# Designing a nanobody against a YwqK family antitoxin

The target is a YwqK family antitoxin from a toxin-antitoxin system of a Marinimicrobia bacterium, possibly just one domain of it.

Target sequence: MTQKNFNLKKLTKPILVLTTLAFILGLNRSEKKIIDIDDPGLVYQTGKLIYEGEMFTGVVTAYYEETSSTVRSRVIYSNGRRHGLSKTWYRNGELETIRRYEHGKKSGVHYGWWPNRERKFEYPFRNSRYHGLVREWHKNGQLFIRKNYNHGLESGHQESWMINSDLRYKYQAIDGKQYGYIGTKTCIRPQ

Starting nanobody: QVQLQESGGGLVQAGGSLRLSCAASGRTEFVKYEGWFRQAPGKEREFVAAVRLSNNETYNADSVKGRFTISRDNAKNTVSLQMNSLKPEDTAVYYCAARRVFRGDGLIEVYWGQGTQVTVSS

Modelled complex:
């Protein structure tokens, strides 16, 4: 691309320069189809999102109201299955969740926040099962749950606390058996 | 939770007409769209027509625009598809659909009828 295709004064503007540089470097991504979740042509069939008779690839956006520009969620699909990031926001525009999918299965670490921006959860997934360190926090930012999972099963140290930081339980899970202070157990709710 | 029962399919000559009907029952208060999809052998289901229940707006796929008319009888809780000027390409199993849209994580829930065969002979 040459400078003679653009107004020289406007070529010094950061926005125009960044756009042009992205094209030159090949960083421009293929255009993605963006569809409102309310589009009547969207349908699930056998676990796949179909649009215009084909498995959908692109972005589905949901809004809080039918006539609002206030985004509720943005979900990425590839070949009819969730693939990539899925984000949700509170009504005030604060980030609520970031989730990741690969070929329709939960993968990577999923994040959630309270409305006050404090961390709410971190859920590591592999193939839609917990794998690694699961954490949840109380609204005040103190830890609620710290649990270890191996492919969907509790494995290793498991701890939980009241909102006042009093211990709820502390045990070790080995081969499906629990050793330690079991107290009041709390199931981890997938998000 | 939503049950859908189709009627009106059959064999018809090209250029002819058919009227499909679909009766909905069960927990229908959260349904946003009712409509029709079709599936020809070897193809995915494709959108044909829908009506938005809140305001009775109708939507048609380009392939059937001007030939098919969707309508809804709110008192009978039925949706109908009037199919005129039928072509052999319209041959498919036609499915009634009721669609809910869940906010939050972007879920779409669809209830399907069992389908009714429409065959258009040349």
């Amino acid at each position: 691309m040459t400078q003679k295709n653009f107004n020289l004064k406007k070529l010094t503007k950061p926005i125009l320069v960044l756009t042009t540089l992205a094209f030159i470097l090949g960083l421009n991504r293929s255009e993605k189809k963006i569809i409102d979740i309310d589009d009547p042509g969207l349908v699930y069939q056998t676990g796949k999102l179909i649009y215009e008779g084909e498995m959908f690839t692109g972005v589905v956006t949901a809004y809080y109201e039918e006539t609002s520009s206030t985004v509720r969620s943005r979900v990425i699909y590839s070949n009819g299955r969730r693939h990539g990031l899925s984000k949700t926001w509170y009504r005030n525009g604060e980030l609520e969740t970031i989730r990741r999918y690969e070929h329709g299965k939960k993968s990577g670490v999923h994040y959630g926040w309270w409305p006050n921006r404090e961390r709410k959860f971190e859920y590591p997934f592999r193939n839609s099962r917990y794998h690694g360190l699961v954490r949840e926090w109380h609204k005040n930012g103190q830890l609620f749950i710290r649990k270890n999972y191996n492919h969907g099963l509790e494995s290793g140290h498991q701890e939980s606390w009241m909102i006042n930081s009093d211990l709820r339980y502390k045990y070790q899970a080995i081969d499906g058996k629990q050793y330690g202070y079991i107290g009041t157990k709390t199931c981890i709710r997938p998000q | 939770q939503v049950q859908l029962q189709e009627s009106g399919g059959g064999l018809v000559q090209a250029g002819g007409s058919l009227r499909l009907s679909c009766a909905a029952s069960g927990r229908t208060e959260f349904v946003k769209y009712e409509g029709w999809f079709r599936q020809a052998p070897g193809k995915e289901r494709e959108f044909v027509a829908a009506v938005r229940l809140s305001n009775n707006e109708t939507y048609n796929a380009d392939s059937v625009k001007g030939r098919f008319t969707i309508s809804r009888d709110n008192a009978k809780n039925t949706v109908s598809l009037q199919m005129n000027s039928l072509k052999p390409e319209d041959t498919a199993v036609y499915y009634c659909a009721a669609r809910r849209v869940f906010r939050g994580d972007g879920l779409i829930e669809v209830y399907w009828g069992q389908g009714t065969q429409v065959t258009v002979s040349s």

The site on the target combines an acidic loop (I37 to L42), the following strand (V43 to Q45), and nearby Y63, E66, R72 and R82. Numbering is sequential along each chain, not by an antibody scheme. Every structure and outcome here is a computational prediction, not an assay result. Each round mutates the baseline, the best nanobody so far.

## CDR3 and the acidic loop

How does A50L + G104Q + G106D, spanning CDR2 and CDR3, fare? It ranks worse, with no reliable pose. The original residues only graze the target: A50 at P40, G104 around R72, and G106 around S73. Larger side chains may crowd the site, but none is tested alone.

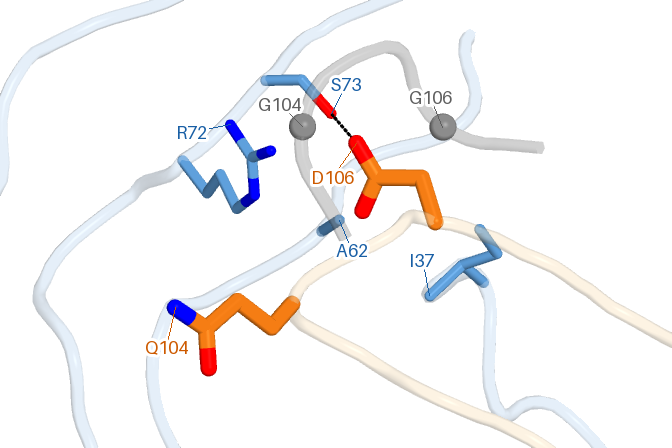
G106D and G104Q near target I37, A62, R72 and S73, with old side chains gray, new ones orange and target residues blue. Each close-up shows one of several predicted models, with close polar atoms joined by dashes; a bond that most other predictions lack is treated as absent in the text.

What does V101I do in CDR3? It underperforms in silico. V101 has no lasting target contact, so the contacts do not explain why isoleucine leaves the pose uncertain.

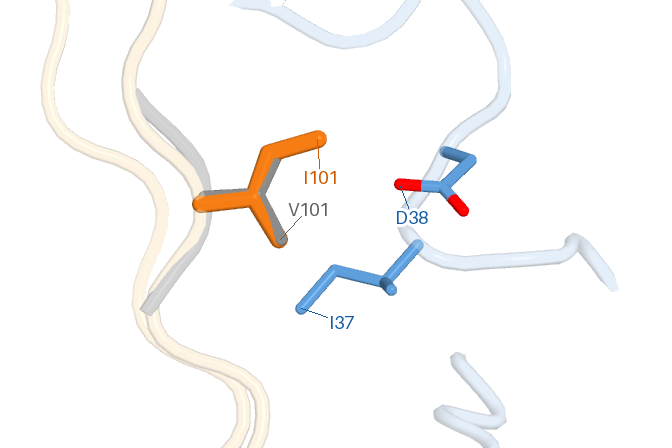
V101I beside target I37 and D38.

What about R52G + R99E + V101A? This variant is predicted to bind worse and finds no dependable pose. In the baseline, CDR2's R52 forms a salt bridge with target E66, and R99 hydrogen-bonds to the backbone of target I37, D38 and D39. Both positive charges go, and glutamate probably suits an acidic loop poorly.

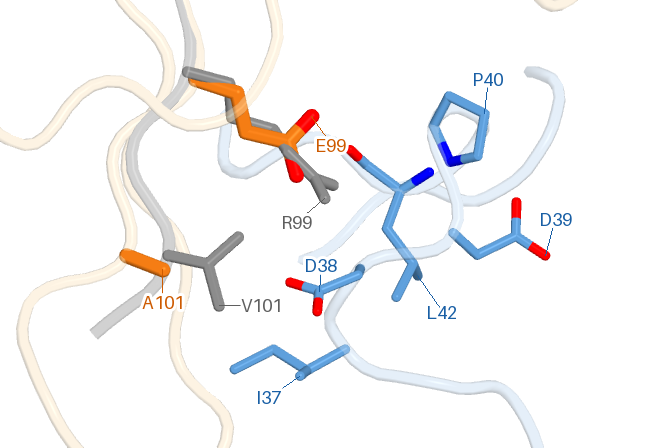
R99E and V101A at target I37 to P40 and L42.

How does R99M + G106V + L107P compare? It ranks worse, without a convincing pose. Methionine cannot donate arginine's hydrogen bonds. Valine and proline may also constrain CDR3 where G106 and L107 brush target I37.

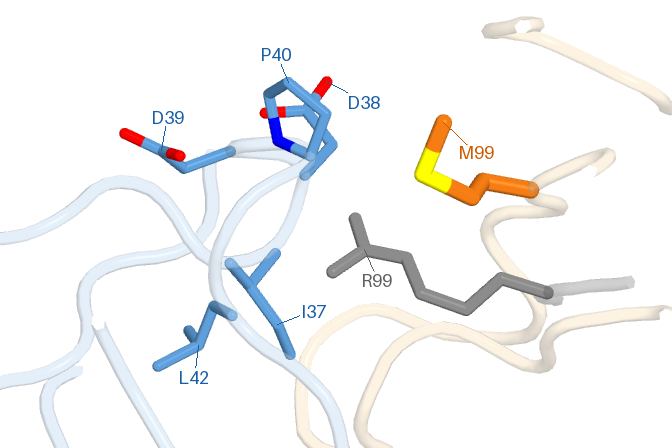
R99M at target I37 to P40 and L42.

And R99P + F102L? The pair is predicted to be damaging, and its placement is uncertain. Proline offers no donor to the target backbone, a likelier cause than losing F102's faint touch on target I37.

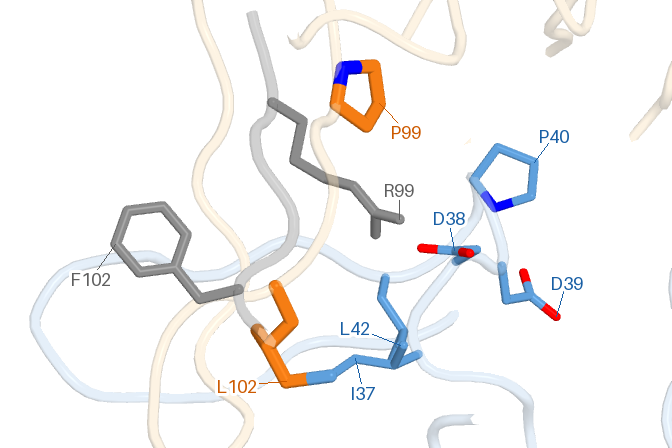
R99P and F102L near target I37 to P40 and L42.

What happens with R99K alone? It ranks far better and becomes the baseline. The hydrogen bonds shift from the backbone of target I37, D38 and D39 to that of I37, D39 and L42. Binder R103 also gains a salt bridge with target D38, a hydrogen bond to the Y63 backbone and packing against E66. Lysine's compact charged tip may fit this loop better, letting the rest of CDR3 settle.

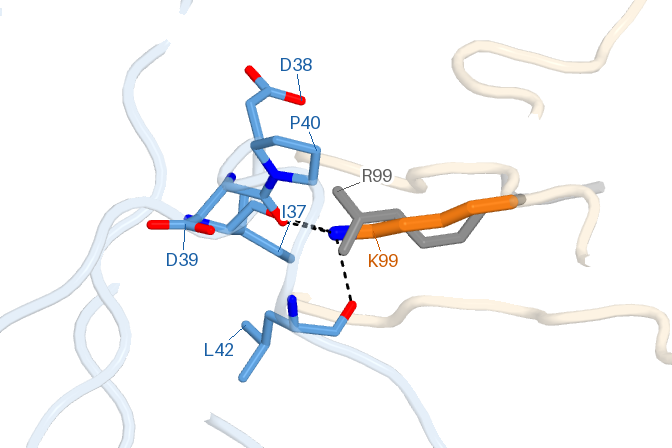
R99K at target I37 to P40 and L42.

Does D105E change anything? It is predicted to be tolerated, ranking about the same, and is not kept. Either acid only skims target R82, so the extra length appears to add nothing.

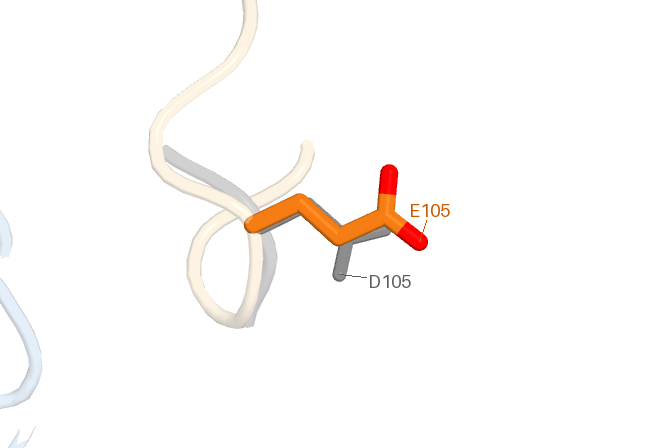
D105E, with no target residue close enough to draw.

## CDR1 and the flanks of CDR3

How does K32R + G104D + L107D perform? It outperforms the baseline in silico and replaces it. In CDR1, R32 keeps lysine's salt bridges with target D38 and E66 but loses its packing on D38. D104 retains glycine's backbone hydrogen bond to target R72, while D107 lies loosely near target I37, Y44 and R82. Binder Y33 gains a hydrogen bond to target D38, and R103 now packs against it. The new acids may complement the target's arginines, though no mutation can take sole credit.

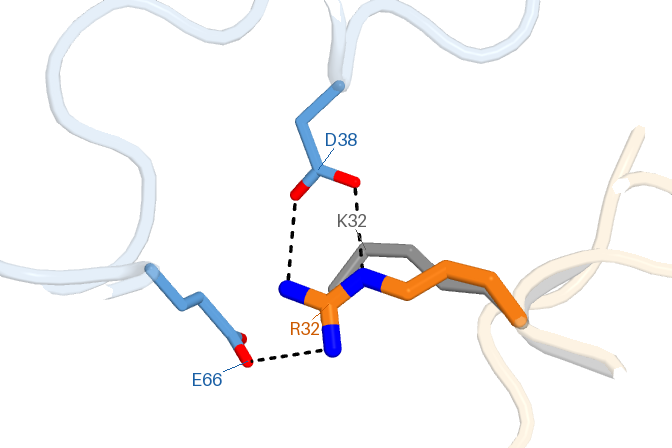
K32R beside target D38 and E66.

What follows from Y33R + E57K, in CDR1 and CDR2? The variant is far less likely to bind, by the model, and has no trustworthy pose. Y33 packs against target D38 and P40 and hydrogen-bonds to D38, whereas E57 has no steady contact. Losing the ring is the likelier problem, even though added positive charge might seem to suit this site.

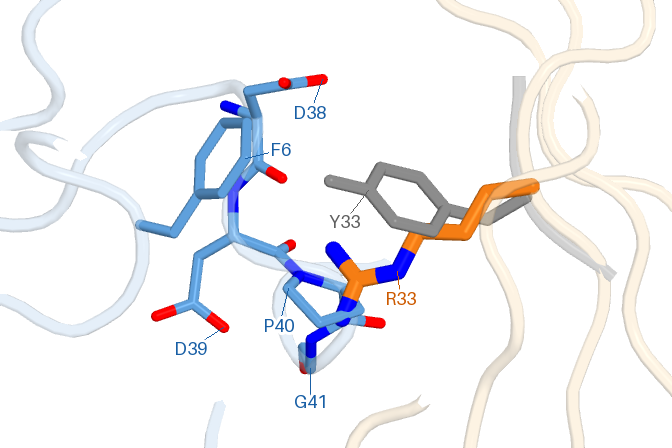
Y33R, overlaid on the baseline's pose, with target F6 and D38 to G41.

What does the reversal D107L do? It ranks about the same, so D107 stays. Both residues only brush target I37 and R82, which suggests that the earlier gain owes more to K32R or G104D.

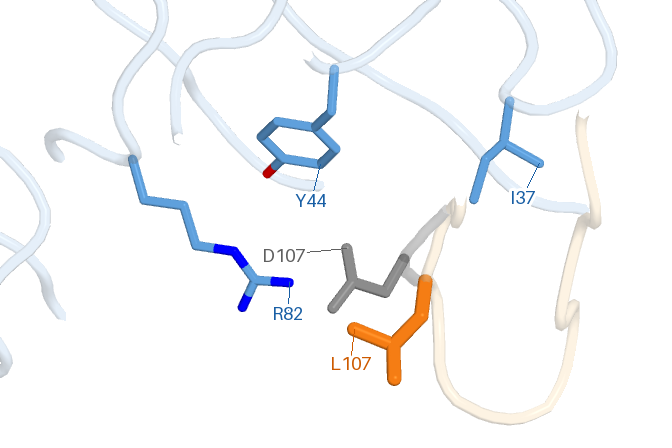
D107L near target I37, Y44 and R82.

How does V110M, late in CDR3, fare? It is predicted to bind worse. Methionine extends valine's packing on target V43 to Y44, and binder D104 and D105 gain bonds to target R72 and R82. However, K99 loses its hydrogen bond to target I37, Y33 loses one to target D38, and framework F37 leaves target G41. The longer side chain may nudge the binder off the acidic loop.

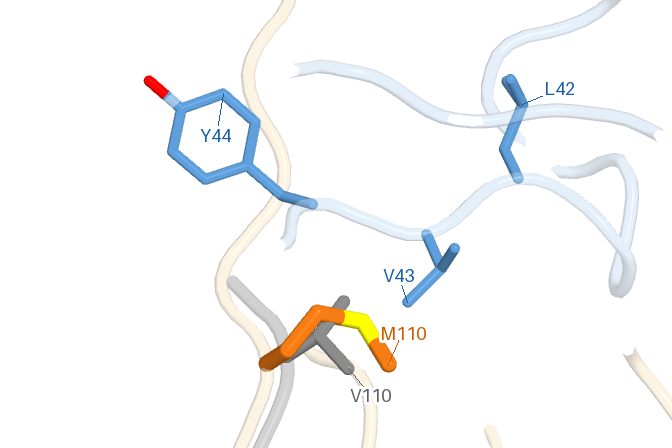
V110M against target L42, V43 and Y44.

## Around target D38 and E66

What comes of R32K + R52N + F102Y? The ranking is essentially unchanged, and the baseline stands. K32 bridges to target E66 but not D38, N52 swaps a salt bridge with E66 for a hydrogen bond, and Y102 still just grazes target I37. New bonds from binder Y33, D104 and D105 to target E66, R72 and R82, respectively, may compensate.

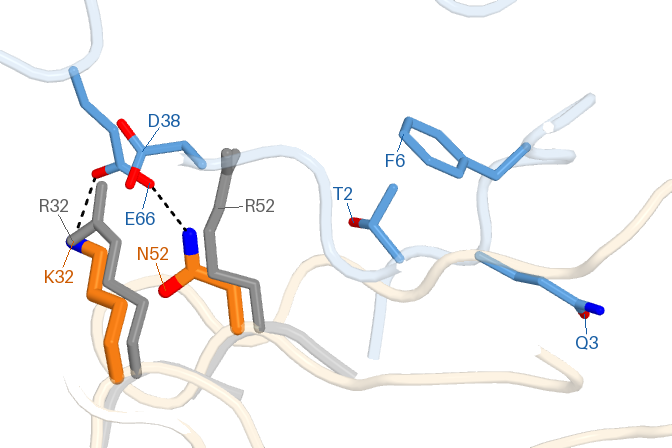
R32K and R52N with target T2, Q3, F6, D38 and E66.

How about R32Y + Y33H + R52H? It underperforms in silico. Y32 loses the salt bridges to target D38 and E66, and H52 hydrogen-bonds to and packs on E66 instead of bridging to it. H33 gives up tyrosine's hydrogen bonds and barely reaches target D38 and P40. Less charge and a smaller ring at 33 could both contribute.

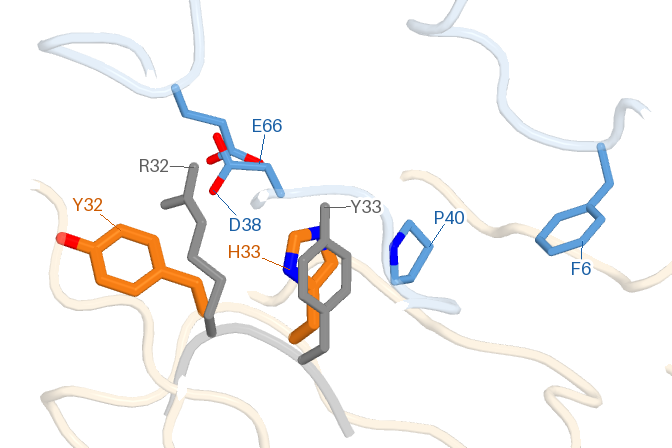
Y33H and R32Y with target F6, D38, P40 and E66.

What is the effect of K99N + R103Y? It ranks far worse, with no credible pose. Asparagine is neutral and probably too short to reproduce lysine's bonds to the target loop's backbone. Tyrosine cannot form R103's salt bridge with target D38.

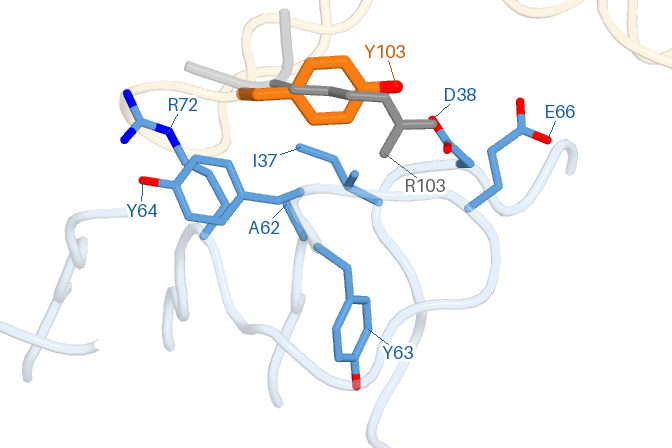
R103Y among target I37, D38, A62 to Y64, E66 and R72.

And R52E + R103Y + D105N? This set is predicted to bind far worse. E52 puts negative charge beside target E66, and binder R32 loses its salt bridges. Y103 packs on target I37, D38 and R72 and hydrogen-bonds to the latter two, but loses arginine's salt bridge and its bond to the target Y63 backbone. N105's backbone bonds to target R82. Repulsion and lost charge pairing plausibly outweigh these new contacts.

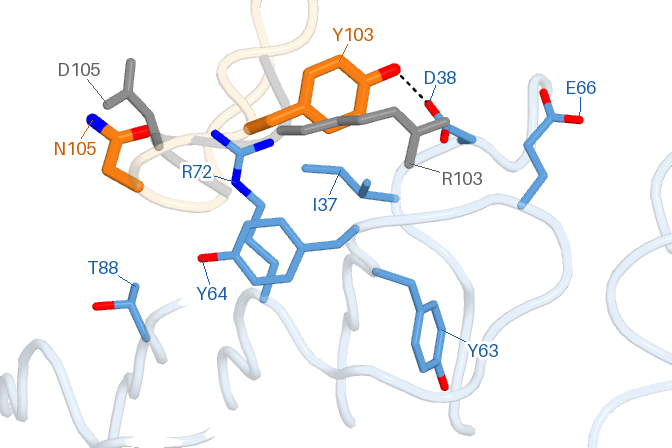
R103Y and D105N with target I37, D38, Y63, Y64, E66, R72 and T88.

What does R32H + Y33F do in CDR1? It is predicted to be advantageous and becomes the baseline. H32 gives up arginine's salt bridges and only skims target E66. F33 loses tyrosine's hydrogen bonds but still packs on target D38 and P40. Meanwhile, binder S54 hydrogen-bonds to target E66, D104 forms a salt bridge with target R72, and D105's backbone bonds to target R82. Those last two bonds also appear in variants that do not improve, so the contacts explain the gain only partly.

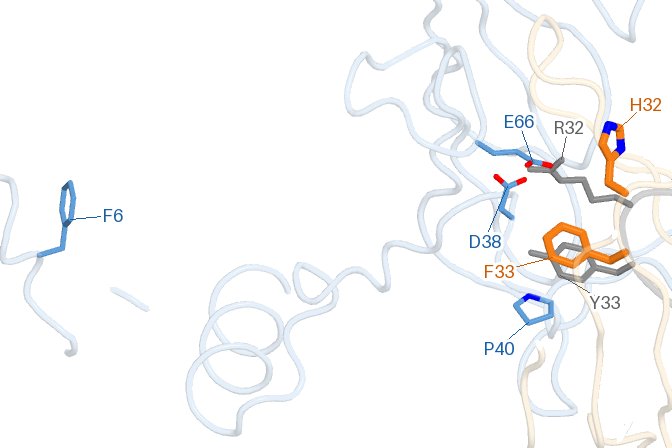
Y33F and R32H with target F6, D38, P40 and E66.

How does R103N + V110P compare? It ranks far worse and lacks a reliable pose. Asparagine has neither the charge nor the reach that R103 uses at target D38, Y63, E65 and E66. Proline may distort the stretch where V110 rests on target V43 and Y44. Either could be responsible.

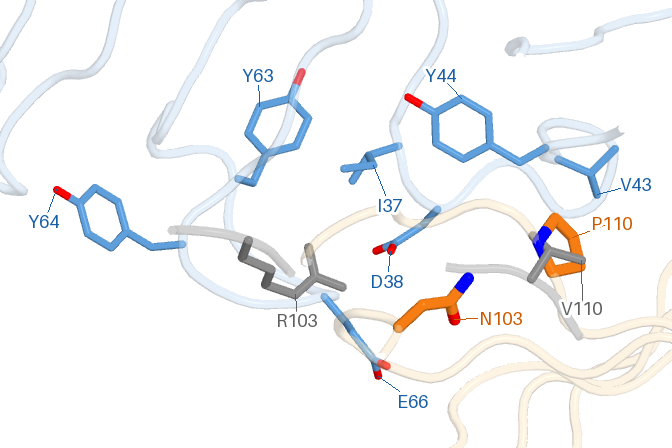
R103N and V110P, overlaid on the baseline's pose, with target I37, D38, V43, Y44, Y63, Y64 and E66.

## The whole interface

The best design carries K32H + Y33F + R99K + G104D + L107D. It ranks far better than the start, with a confidently predicted interface.

Final nanobody: QVQLQESGGGLVQAGGSLRLSCAASGRTEFVHFEGWFRQAPGKEREFVAAVRLSNNETYNADSVKGRFTISRDNAKNTVSLQMNSLKPEDTAVYYCAAKRVFRDDGDIEVYWGQGTQVTVSS

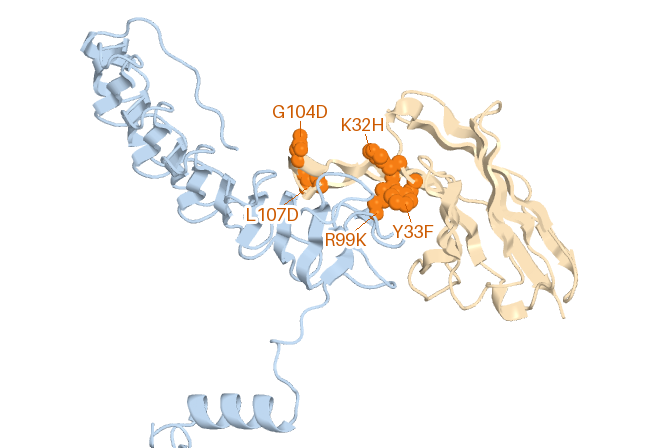
The final complex, with the target pale blue, the binder pale orange and side chains that differ from the start as orange spheres.

The predictions most clearly favor lysine at binder position 99, donating hydrogen bonds to the backbone of target I37, D39 and L42. They also favor arginine at 103, reaching target D38 and Y63, and a six-membered aromatic ring at 33 against target D38 and P40. Position 52 appears to suit a hydrogen-bond donor facing target E66, while 32 need not be charged. Binder D104 and D107 pair with target R72 and R82, though the charge at 107 seems optional.

Binder F37, I108, V110 and W112 cover the strand around target V43, and F47 and Y59 rest on target P40. Of these, only 110 is varied, and valine is preferred. The predictions argue against acids facing the target's acidic patch, neutral replacements at 99 or 103, and methionine at 110, although most of that evidence comes from combined mutations.